# Substitutions in a nanobody directed at a DinB-like domain-containing protein

Target, a DinB-like domain-containing protein (possibly one domain of it): MAATDELATLFLEFSRKKLLNQYWPRLRECVAPLTPEQLWWRPNPASNSIGNLLLHLNGNVRQWLVASFNKDEDKRDRPAEFAAKEGAIAAELLAKLSATLDAAAAVLDRLTVAELLAPYEIQGYHVRGLDAVYQVVEHFGLHYGQIAYITKSLTGRDLGFHKELNKSGRAH

Starting binder, a nanobody (VHH): EVQLQASGGGLVQAGGSLRLSCAASRSISKFISMGWYRQAPGKQRELVASIADFEPIKYPDSVKGRFAISRDNAENTVYLQMNSLKPEDTAVYYCNTEKTTTKEFWGQGTQVTVSS

Predicted structure:
Amino acid sequence: MAATDELATLFLEFSRKKLLNQYWPRLRECVAPLTPEQLWWRPNPASNSIGNLLLHLNGNVRQWLVASFNKDEDKRDRPAEFAAKEGAIAAELLAKLSATLDAAAAVLDRLTVAELLAPYEIQGYHVRGLDAVYQVVEHFGLHYGQIAYITKSLTGRDLGFHKELNKSGRAH
Amino acid sequence: EVQLQASGGGLVQAGGSLRLSCAASRSISKFISMGWYRQAPGKQRELVASIADFEPIKYPDSVKGRFAISRDNAENTVYLQMNSLKPEDTAVYYCNTEKTTTKEFWGQGTQVTVSS
């Protein structure tokens, strides 16, 4: 396997793992127990709710990764993601995002070096396929961090994702 | 579609050991998680061990220190080493995988019976 092909394979595999194996399970644990009130709560009028962030993550992954590489019509309504204030429960938003993540995984499993190097126009940006994949993973991590923070603020719970790392007493 | 084949169960005296195997029909390297569950007659199915790339291995207190889960991606197999077995470990043991965010698969199970 040429070095470029090996690098592309590793990049795509790790990108897939970050979305499906790391961020998704942690995000699901944050969101699944939320009441509708917690889901749509905003700390102030300038801030987004967890519900807004879930819709936003879904729109970003679908536009930048699924639609762009499948050459599907871009139907994203980004303003609606941030205008939403109620209506859905946690299970519905999680099911929507779950389906989008599985579609994204299918794309990542088939992408080629040529597609990673090719130019795309997405959301008004001129980018390479590699940039689009990187942006999706980075963007997902950023908003996952916001969701986790808001969740801790609302529930007062330590979700325990890093408890094993805090067990320094093993290091003797 | 993923087929999971659990094996290695049997009858063993208290204090003994067994090693369960769960062979997958597909590569396990991309699965979100794999785990072992057990169900005794009249009881709910409970987690015994879970392994995933970015999480510490999970064991309930009832088996911690006695059971060890491991996986071999080259052989597409997950193992459960069960030591210091007790009669209360008697159950059907099922392996499970969360392959994707919407797809979960279960093996048919293997009986473990621990005699006193």

The site is a helical surface of the target. The binder's CDR1 loop lies against target Arg16, Lys17, Leu20, Asn21 and Asp109. CDR2 reaches from target Phe14 to Arg26, and CDR3 meets target Trp24, Arg28, Ser98, Leu101 and Asp102.

Numbering is sequential along each chain and follows no antibody scheme. All structures and outcomes are computed, not measured in an assay. Substitutions are always in the binder, and each mutant is made from, and compared with, the best design so far.

## Mutant 1

For the Asp53→Gln, Thr101→His, Thr102→Asn mutant, the predicted strength of binding shrinks sharply. Gln53 lacks the charge that pairs with target Lys17, and both replaced threonines hydrogen-bond to target Asp102. The mutant cannot be placed reliably, so which loss matters is unknown.

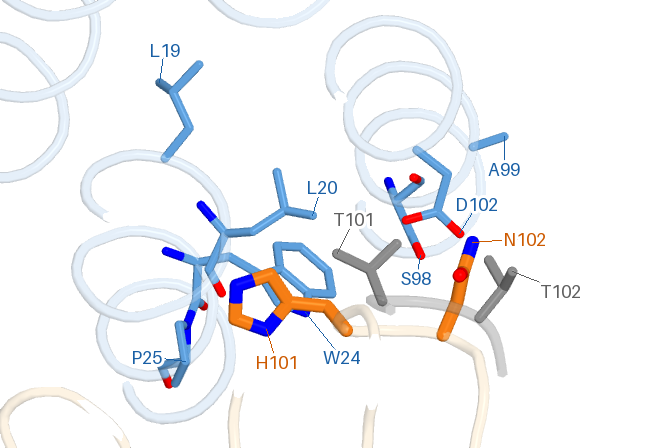
Thr101→His and Thr102→Asn, overlaid on the earlier pose near target Trp24, Ser98 and Asp102, with old side chains gray, new ones orange and target residues blue. In every panel, a dashed line is a polar contact in that particular model; the text goes by what most predictions agree on, which may be fewer bonds.

## Mutant 2

Ala52→Ser with Tyr59→Leu and Thr101→Ala appears to improve predicted binding, and all three are carried forward. Positions 52 and 59 make no steady contact. Ala101 gives up threonine's hydroxyl bonds and its contact with target Leu101, but still touches target Trp24 and Ser98 and bonds through its backbone to target Asp102. A smaller residue may seat more easily, though its effect is not isolated.

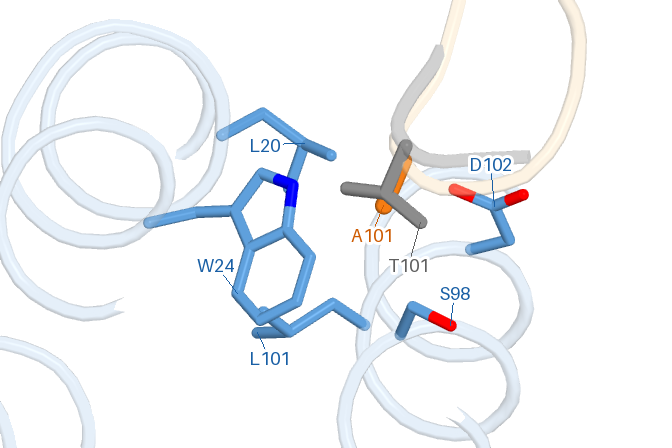
Thr101→Ala beside target Trp24, Ser98, Leu101 and Asp102.

## Mutant 3

Provided Phe54→Pro and Ile57→Asp are present, the binder's hold is predicted to tighten, and both are kept. Phe54 spans target Phe14, Lys17, Asn21 and Gln22, whereas Pro54 rests only on Lys17. Asp57 has no lasting partner.

The pose shifts: binder Glu55 gains a hydrogen bond to target Gln22, and binder Lys30 settles against target Asp109, escaping the like charge of Arg16. Target Asn21 trades its bonds to binder Phe31 and Asp53 for a backbone bond with Asp53. Compact, rigid proline may permit this arrangement.

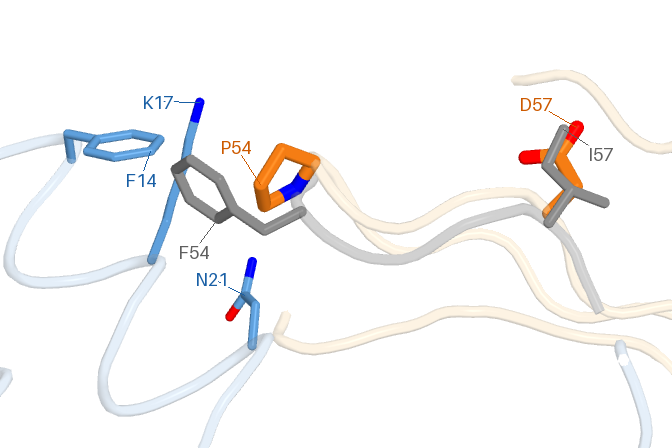
Phe54→Pro and Ile57→Asp near target Phe14, Lys17 and Asn21, with the old binder overlaid on the new pose.

## Mutant 4

With Ser52→Asp and Pro54→Ile, the predicted strength of binding falls steeply. Position 52 only grazes target Asn21, before and after. Ile54 covers the same target residues as phenylalanine did, but the hydrogen bonds from binder Asp53 to target Asn21 and binder Glu55 to target Gln22 disappear. The extra packing may cost the loop its polar fit.

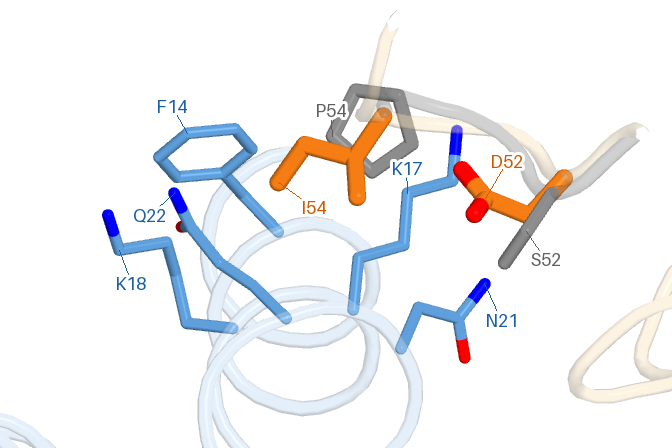
Pro54→Ile and Ser52→Asp near target Phe14, Lys17, Asn21 and Gln22.

## Mutant 5

Ile32→Leu with Pro54→Leu and Thr100→Gly appears to impair modelled binding severely, and no dependable pose emerges. The substitutions reshape the side chain resting on target Leu20, add bulk beside target Lys17, and remove a hydroxyl that can bond to target Asp102.

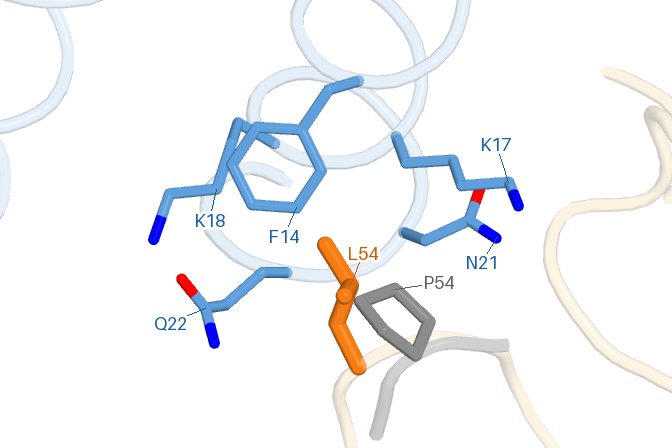
Pro54→Leu near target Phe14, Lys17, Asn21 and Gln22.

## Mutant 6

With Glu55→Asp, Asp57→Glu and Thr102→Ile present, the hold is expected to loosen greatly. The pose is uncertain, but the shorter Asp55 may struggle to reach both target Gln22 and Arg26. Ile102 has no hydroxyl to offer target Asp102.

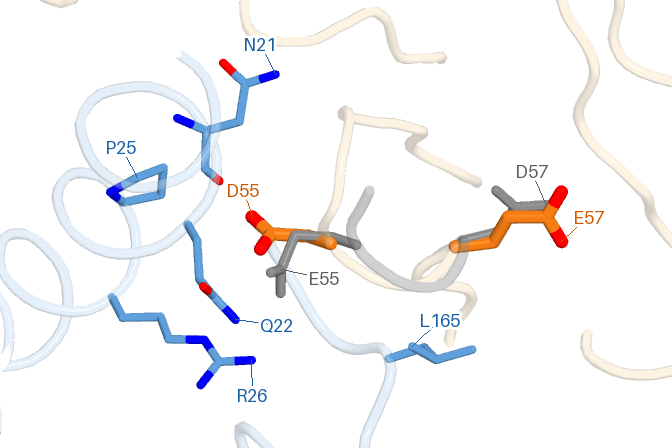
Glu55→Asp and Asp57→Glu, overlaid on the earlier pose near target Gln22, Arg26 and Leu165.

## Mutant 7

For the Pro56→Arg, Thr100→Lys, Thr102→Val mutant, computed binding strength drops sharply, leaving no trustworthy pose. Pro56 only brushes target Leu165, though it may stiffen CDR2. Both hydroxyls facing target Asp102 are gone, and a lysine of complementary charge does not rescue the combination.

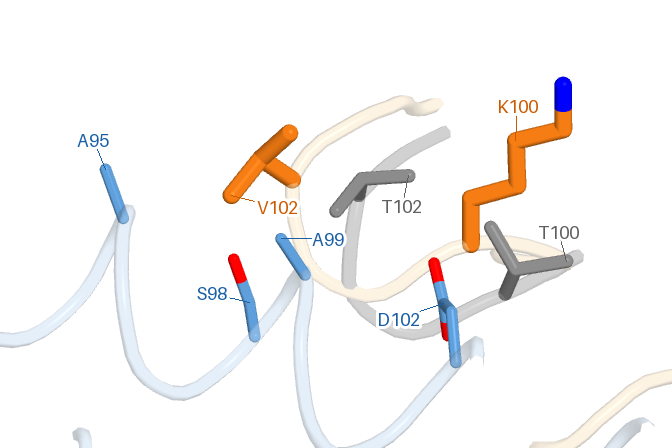
Thr102→Val and Thr100→Lys, overlaid on the earlier pose near target Ser98, Ala99 and Asp102.

## Mutant 8

Lys30→Glu with Pro54→Glu and Asp57→Glu appears to weaken predicted binding greatly. No reliable placement is found. Glu30 reverses the charge that forms a salt bridge with target Asp109, probably causing repulsion. Glu54 could in principle pair with target Lys17, but it also removes proline's constraint on the loop.

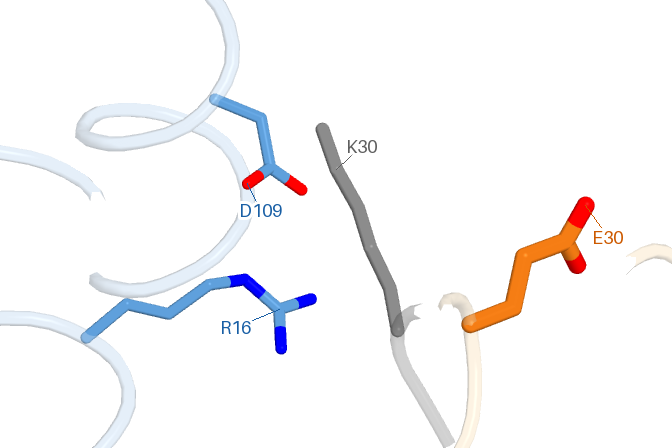
Lys30→Glu, overlaid on the earlier pose beside target Arg16 and Asp109.

## Mutant 9

Given Leu59→Tyr, Glu98→Asp and Ala101→Ile, the hold is predicted to loosen markedly, and the pose is unresolved. Leu59 has no steady contact to lose. Binder Asp98 may be too short to preserve the salt bridge with target Arg28, while branched Ile101 may crowd target Trp24 and Ser98.

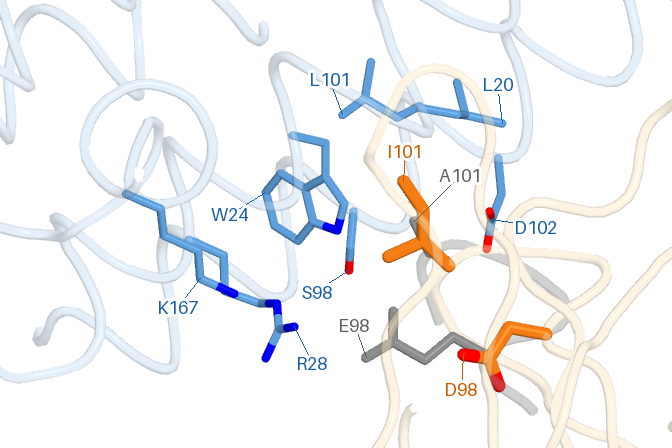
Ala101→Ile and Glu98→Asp near target Trp24, Arg28, Ser98 and Asp102.

## Mutant 10

For the Asp53→His, Pro54→Ser mutant, the expected strength of binding shrinks considerably, with no credible pose. Both original residues lie against target Lys17. Histidine cannot replace aspartate's salt bridge, and serine is small but lacks proline's rigidity.

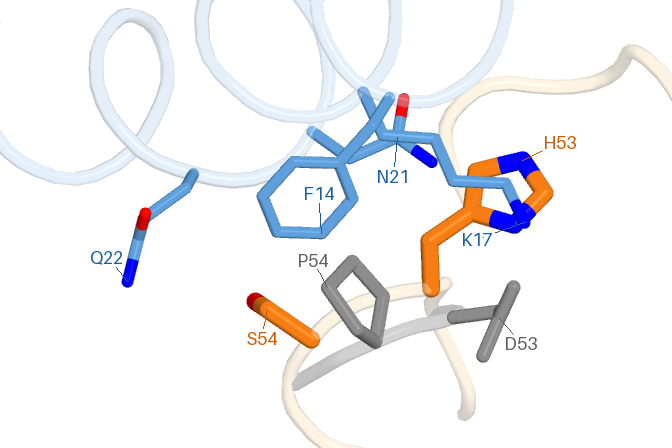
Asp53→His and Pro54→Ser, overlaid on the earlier pose near target Phe14, Lys17 and Asn21.

## Mutant 11

Pro54→Phe with Ala101→Thr appears to impair predicted binding, plainly but not drastically. Both revert to starting residues and recover their broader contacts, Phe54 around target Phe14 and Gln22, and Thr101 around target Ser98 and Leu101.

The pose shifts too: binder Lys30 again nears the like-charged target Arg16, and binder Glu55 loses its bond to target Gln22. Since Asp57 remains, proline probably drives the rearrangement in mutant 3.

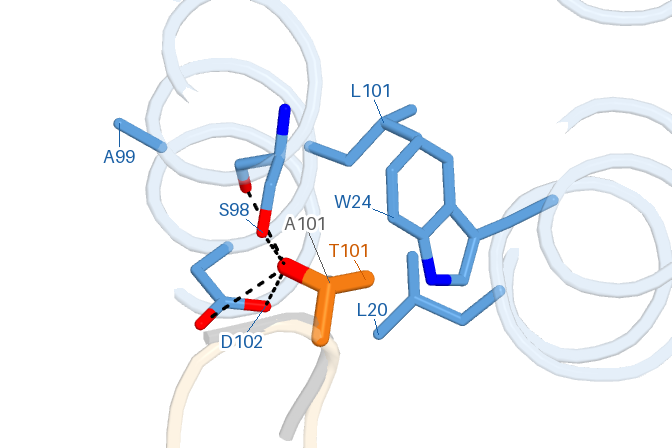
Ala101→Thr beside target Leu20, Trp24, Ser98, Leu101 and Asp102.

## Mutant 12

Provided Ile32→Val, Ser33→Tyr and Asp57→Asn are present, the modelled hold loosens greatly, and the binder's position is uncertain. Valine shortens the hydrophobic side chain that meets target Leu20. Ser33 and Asp57 have no steady partners, so existing contacts say little about their replacements.

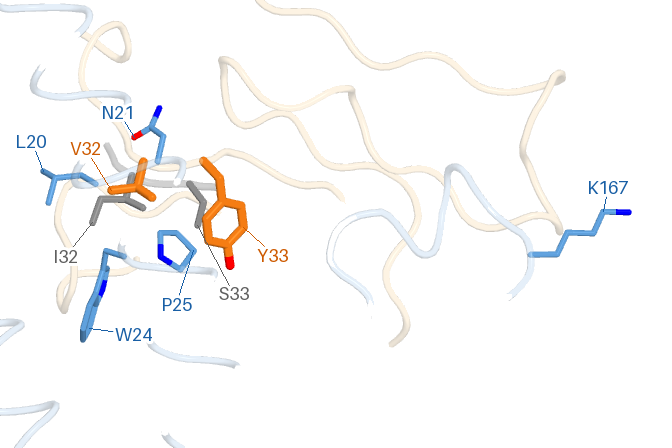
Ile32→Val and Ser33→Tyr near target Leu20, Asn21 and Trp24.

## Mutant 13

For the Lys30→Leu, Leu59→Tyr, Ala101→Thr mutant, predicted binding strength falls steeply, with no settled pose. Tyr59 and Thr101 are both compatible with the starting complex. Suspicion therefore falls mainly on Leu30, which cannot form the salt bridge to target Asp109.

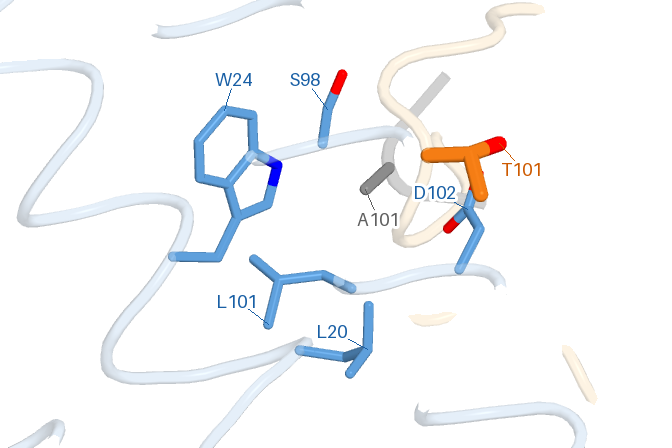
Ala101→Thr, overlaid on the earlier pose beside target Trp24, Ser98 and Asp102.

## Mutant 14

Ile32→Gln with Leu59→Phe and Thr102→Arg appears to impair computed binding severely. No pose is dependable. Glutamine brings a polar amide to the hydrophobic contact with target Leu20. Arginine complements target Asp102 in charge, but may be too long to replace threonine's close hydrogen bond.

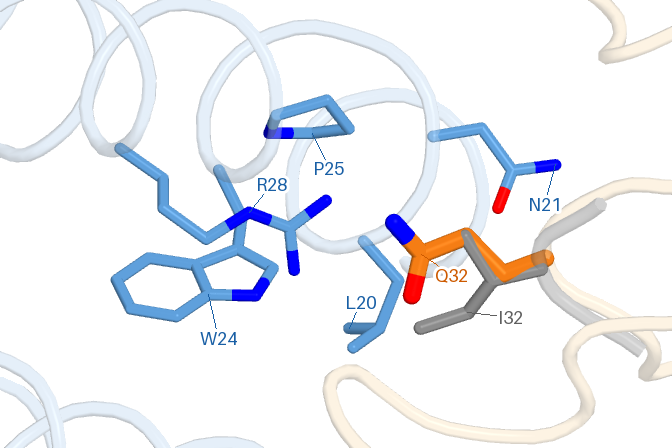
Ile32→Gln near target Leu20, Asn21 and Trp24.

## Mutant 15

With Lys30→Ser, Asp57→Asn and Ala101→Val present, the hold is expected to loosen sharply, and the binder cannot be placed with confidence. Serine has neither lysine's reach nor its charge for target Asp109. Valine adds branching where alanine already touches target Trp24 and Ser98.

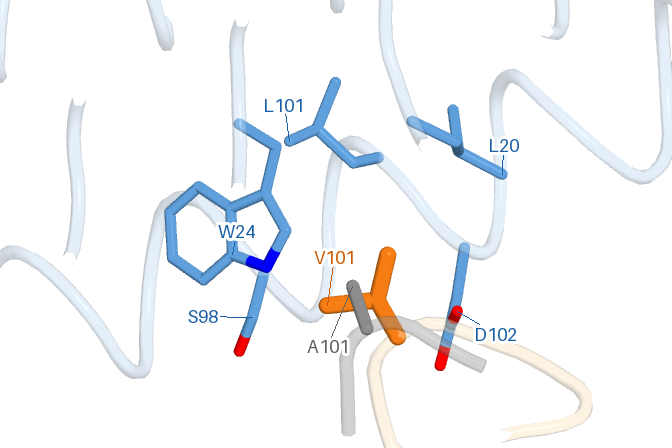
Ala101→Val beside target Trp24, Ser98, Leu101 and Asp102.

## Mutant 16

For the Asp53→Glu, Ala101→Glu, Thr102→Ser mutant, the predicted strength of binding shrinks greatly, and the pose is unresolved. Glu53 keeps the charge facing target Lys17, and Ser102 keeps a hydroxyl. Glu101 is the likeliest liability, placing a carboxylate near target Asp102 and the nonpolar Trp24.

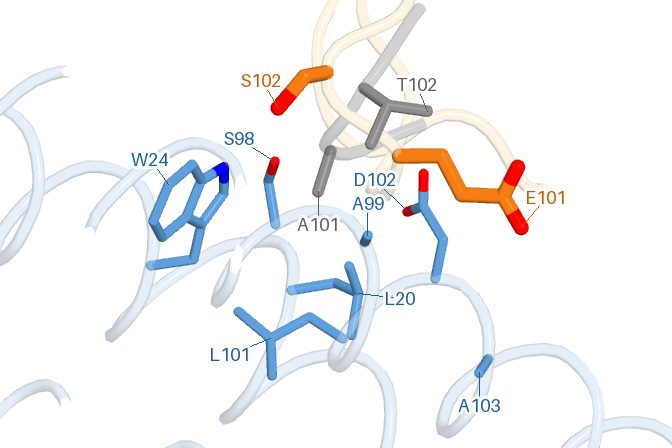
Ala101→Glu and Thr102→Ser, overlaid on the earlier pose near target Trp24, Ser98 and Asp102.

## Mutant 17

Ser29→Val with Lys99→Tyr and Thr100→Ser appears to improve predicted binding, and all three are retained. Ser100 preserves the hydrogen bond to target Asp102, so threonine's methyl group seems dispensable. Positions 29 and 99 have no steady contact before or after, which leaves the gain unexplained.

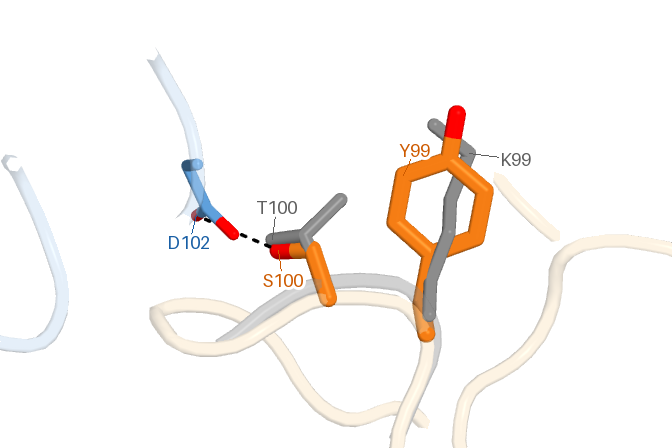
Thr100→Ser and Lys99→Tyr, with target Asp102.

## Mutant 18

Provided Lys30→Asn, Asp57→Glu and Ala101→Pro are present, the hold is predicted to loosen greatly. Asn30 reduces the salt bridge with target Asp109 to a hydrogen bond, and Glu57 loses a glancing contact with target Glu164. Pro101 packs more widely, reaching target Leu20 and Leu101, but has no backbone NH to donate to target Asp102.

Binder Val29 gains contact with target Glu13, and binder Tyr99 with target Arg16 and Asp109. These apparently fail to offset the damage, which also includes lost links from binder Pro54, Glu55 and Glu98 to target Lys17, Gln22 and Arg28, respectively.

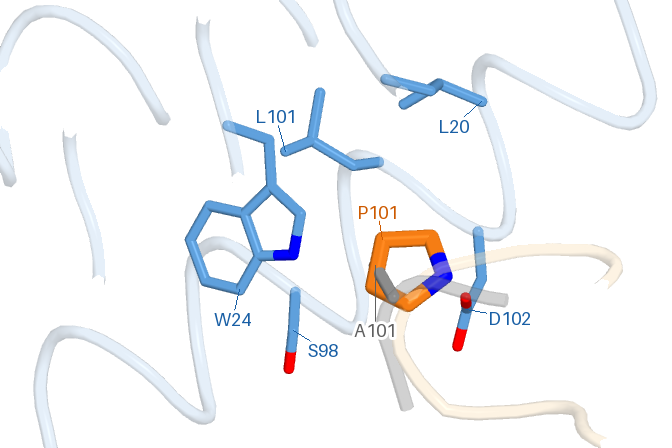
Ala101→Pro beside target Leu20, Trp24, Ser98, Leu101 and Asp102.

## The final design

Mutant 17 is the best overall: EVQLQASGGGLVQAGGSLRLSCAASRSIVKFISMGWYRQAPGKQRELVASISDPEPDKLPDSVKGRFAISRDNAENTVYLQMNSLKPEDTAVYYCNTEYSATKEFWGQGTQVTVSS

It carries Ser29→Val, Ala52→Ser, Phe54→Pro, Ile57→Asp, Tyr59→Leu, Lys99→Tyr, Thr100→Ser and Thr101→Ala. Its interface is confidently modelled, and it is predicted to bind far better than the starting nanobody. At the edge of the site, binder Pro56 rests on target Leu165, and framework Lys64 forms a salt bridge with target Glu164.

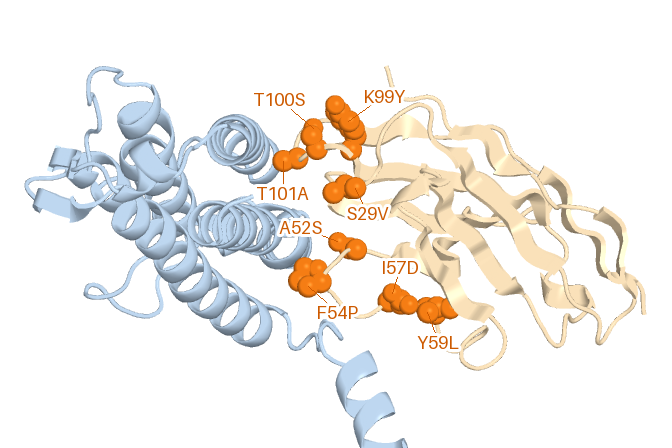
The final complex, with the target pale blue, the binder pale orange and side chains that differ from the start as orange spheres.

## What the target wants from a binder

Every mutant combines substitutions, so preferences at single positions are inferences. The predictions favor matched charges across all three loops: binder Lys30 with target Asp109, and binder Asp53, Glu55 and Glu98 with target Lys17, Arg26 and Arg28, respectively. Side-chain length seems to matter as well as charge.

Between these anchors, they favor hydrophobic Ile32 against target Leu20 and compact, rigid Pro54 against target Phe14 and Lys17. In CDR3, they favor small hydroxyl residues, Ser100 and Thr102, bonding to target Asp102. These flank Ala101, which fits against target Trp24 and Ser98 while keeping its backbone NH available.

The predictions disfavor removing the charge at binder position 30 or 53, shortening the glutamates at 55 and 98, stripping the hydroxyls from 100 and 102, and placing bulk, negative charge or proline at 101. Above all, they do not reward extra contact for its own sake: larger side chains at 54 and 101 touch more of the target, yet the designs carrying them are predicted to bind less well.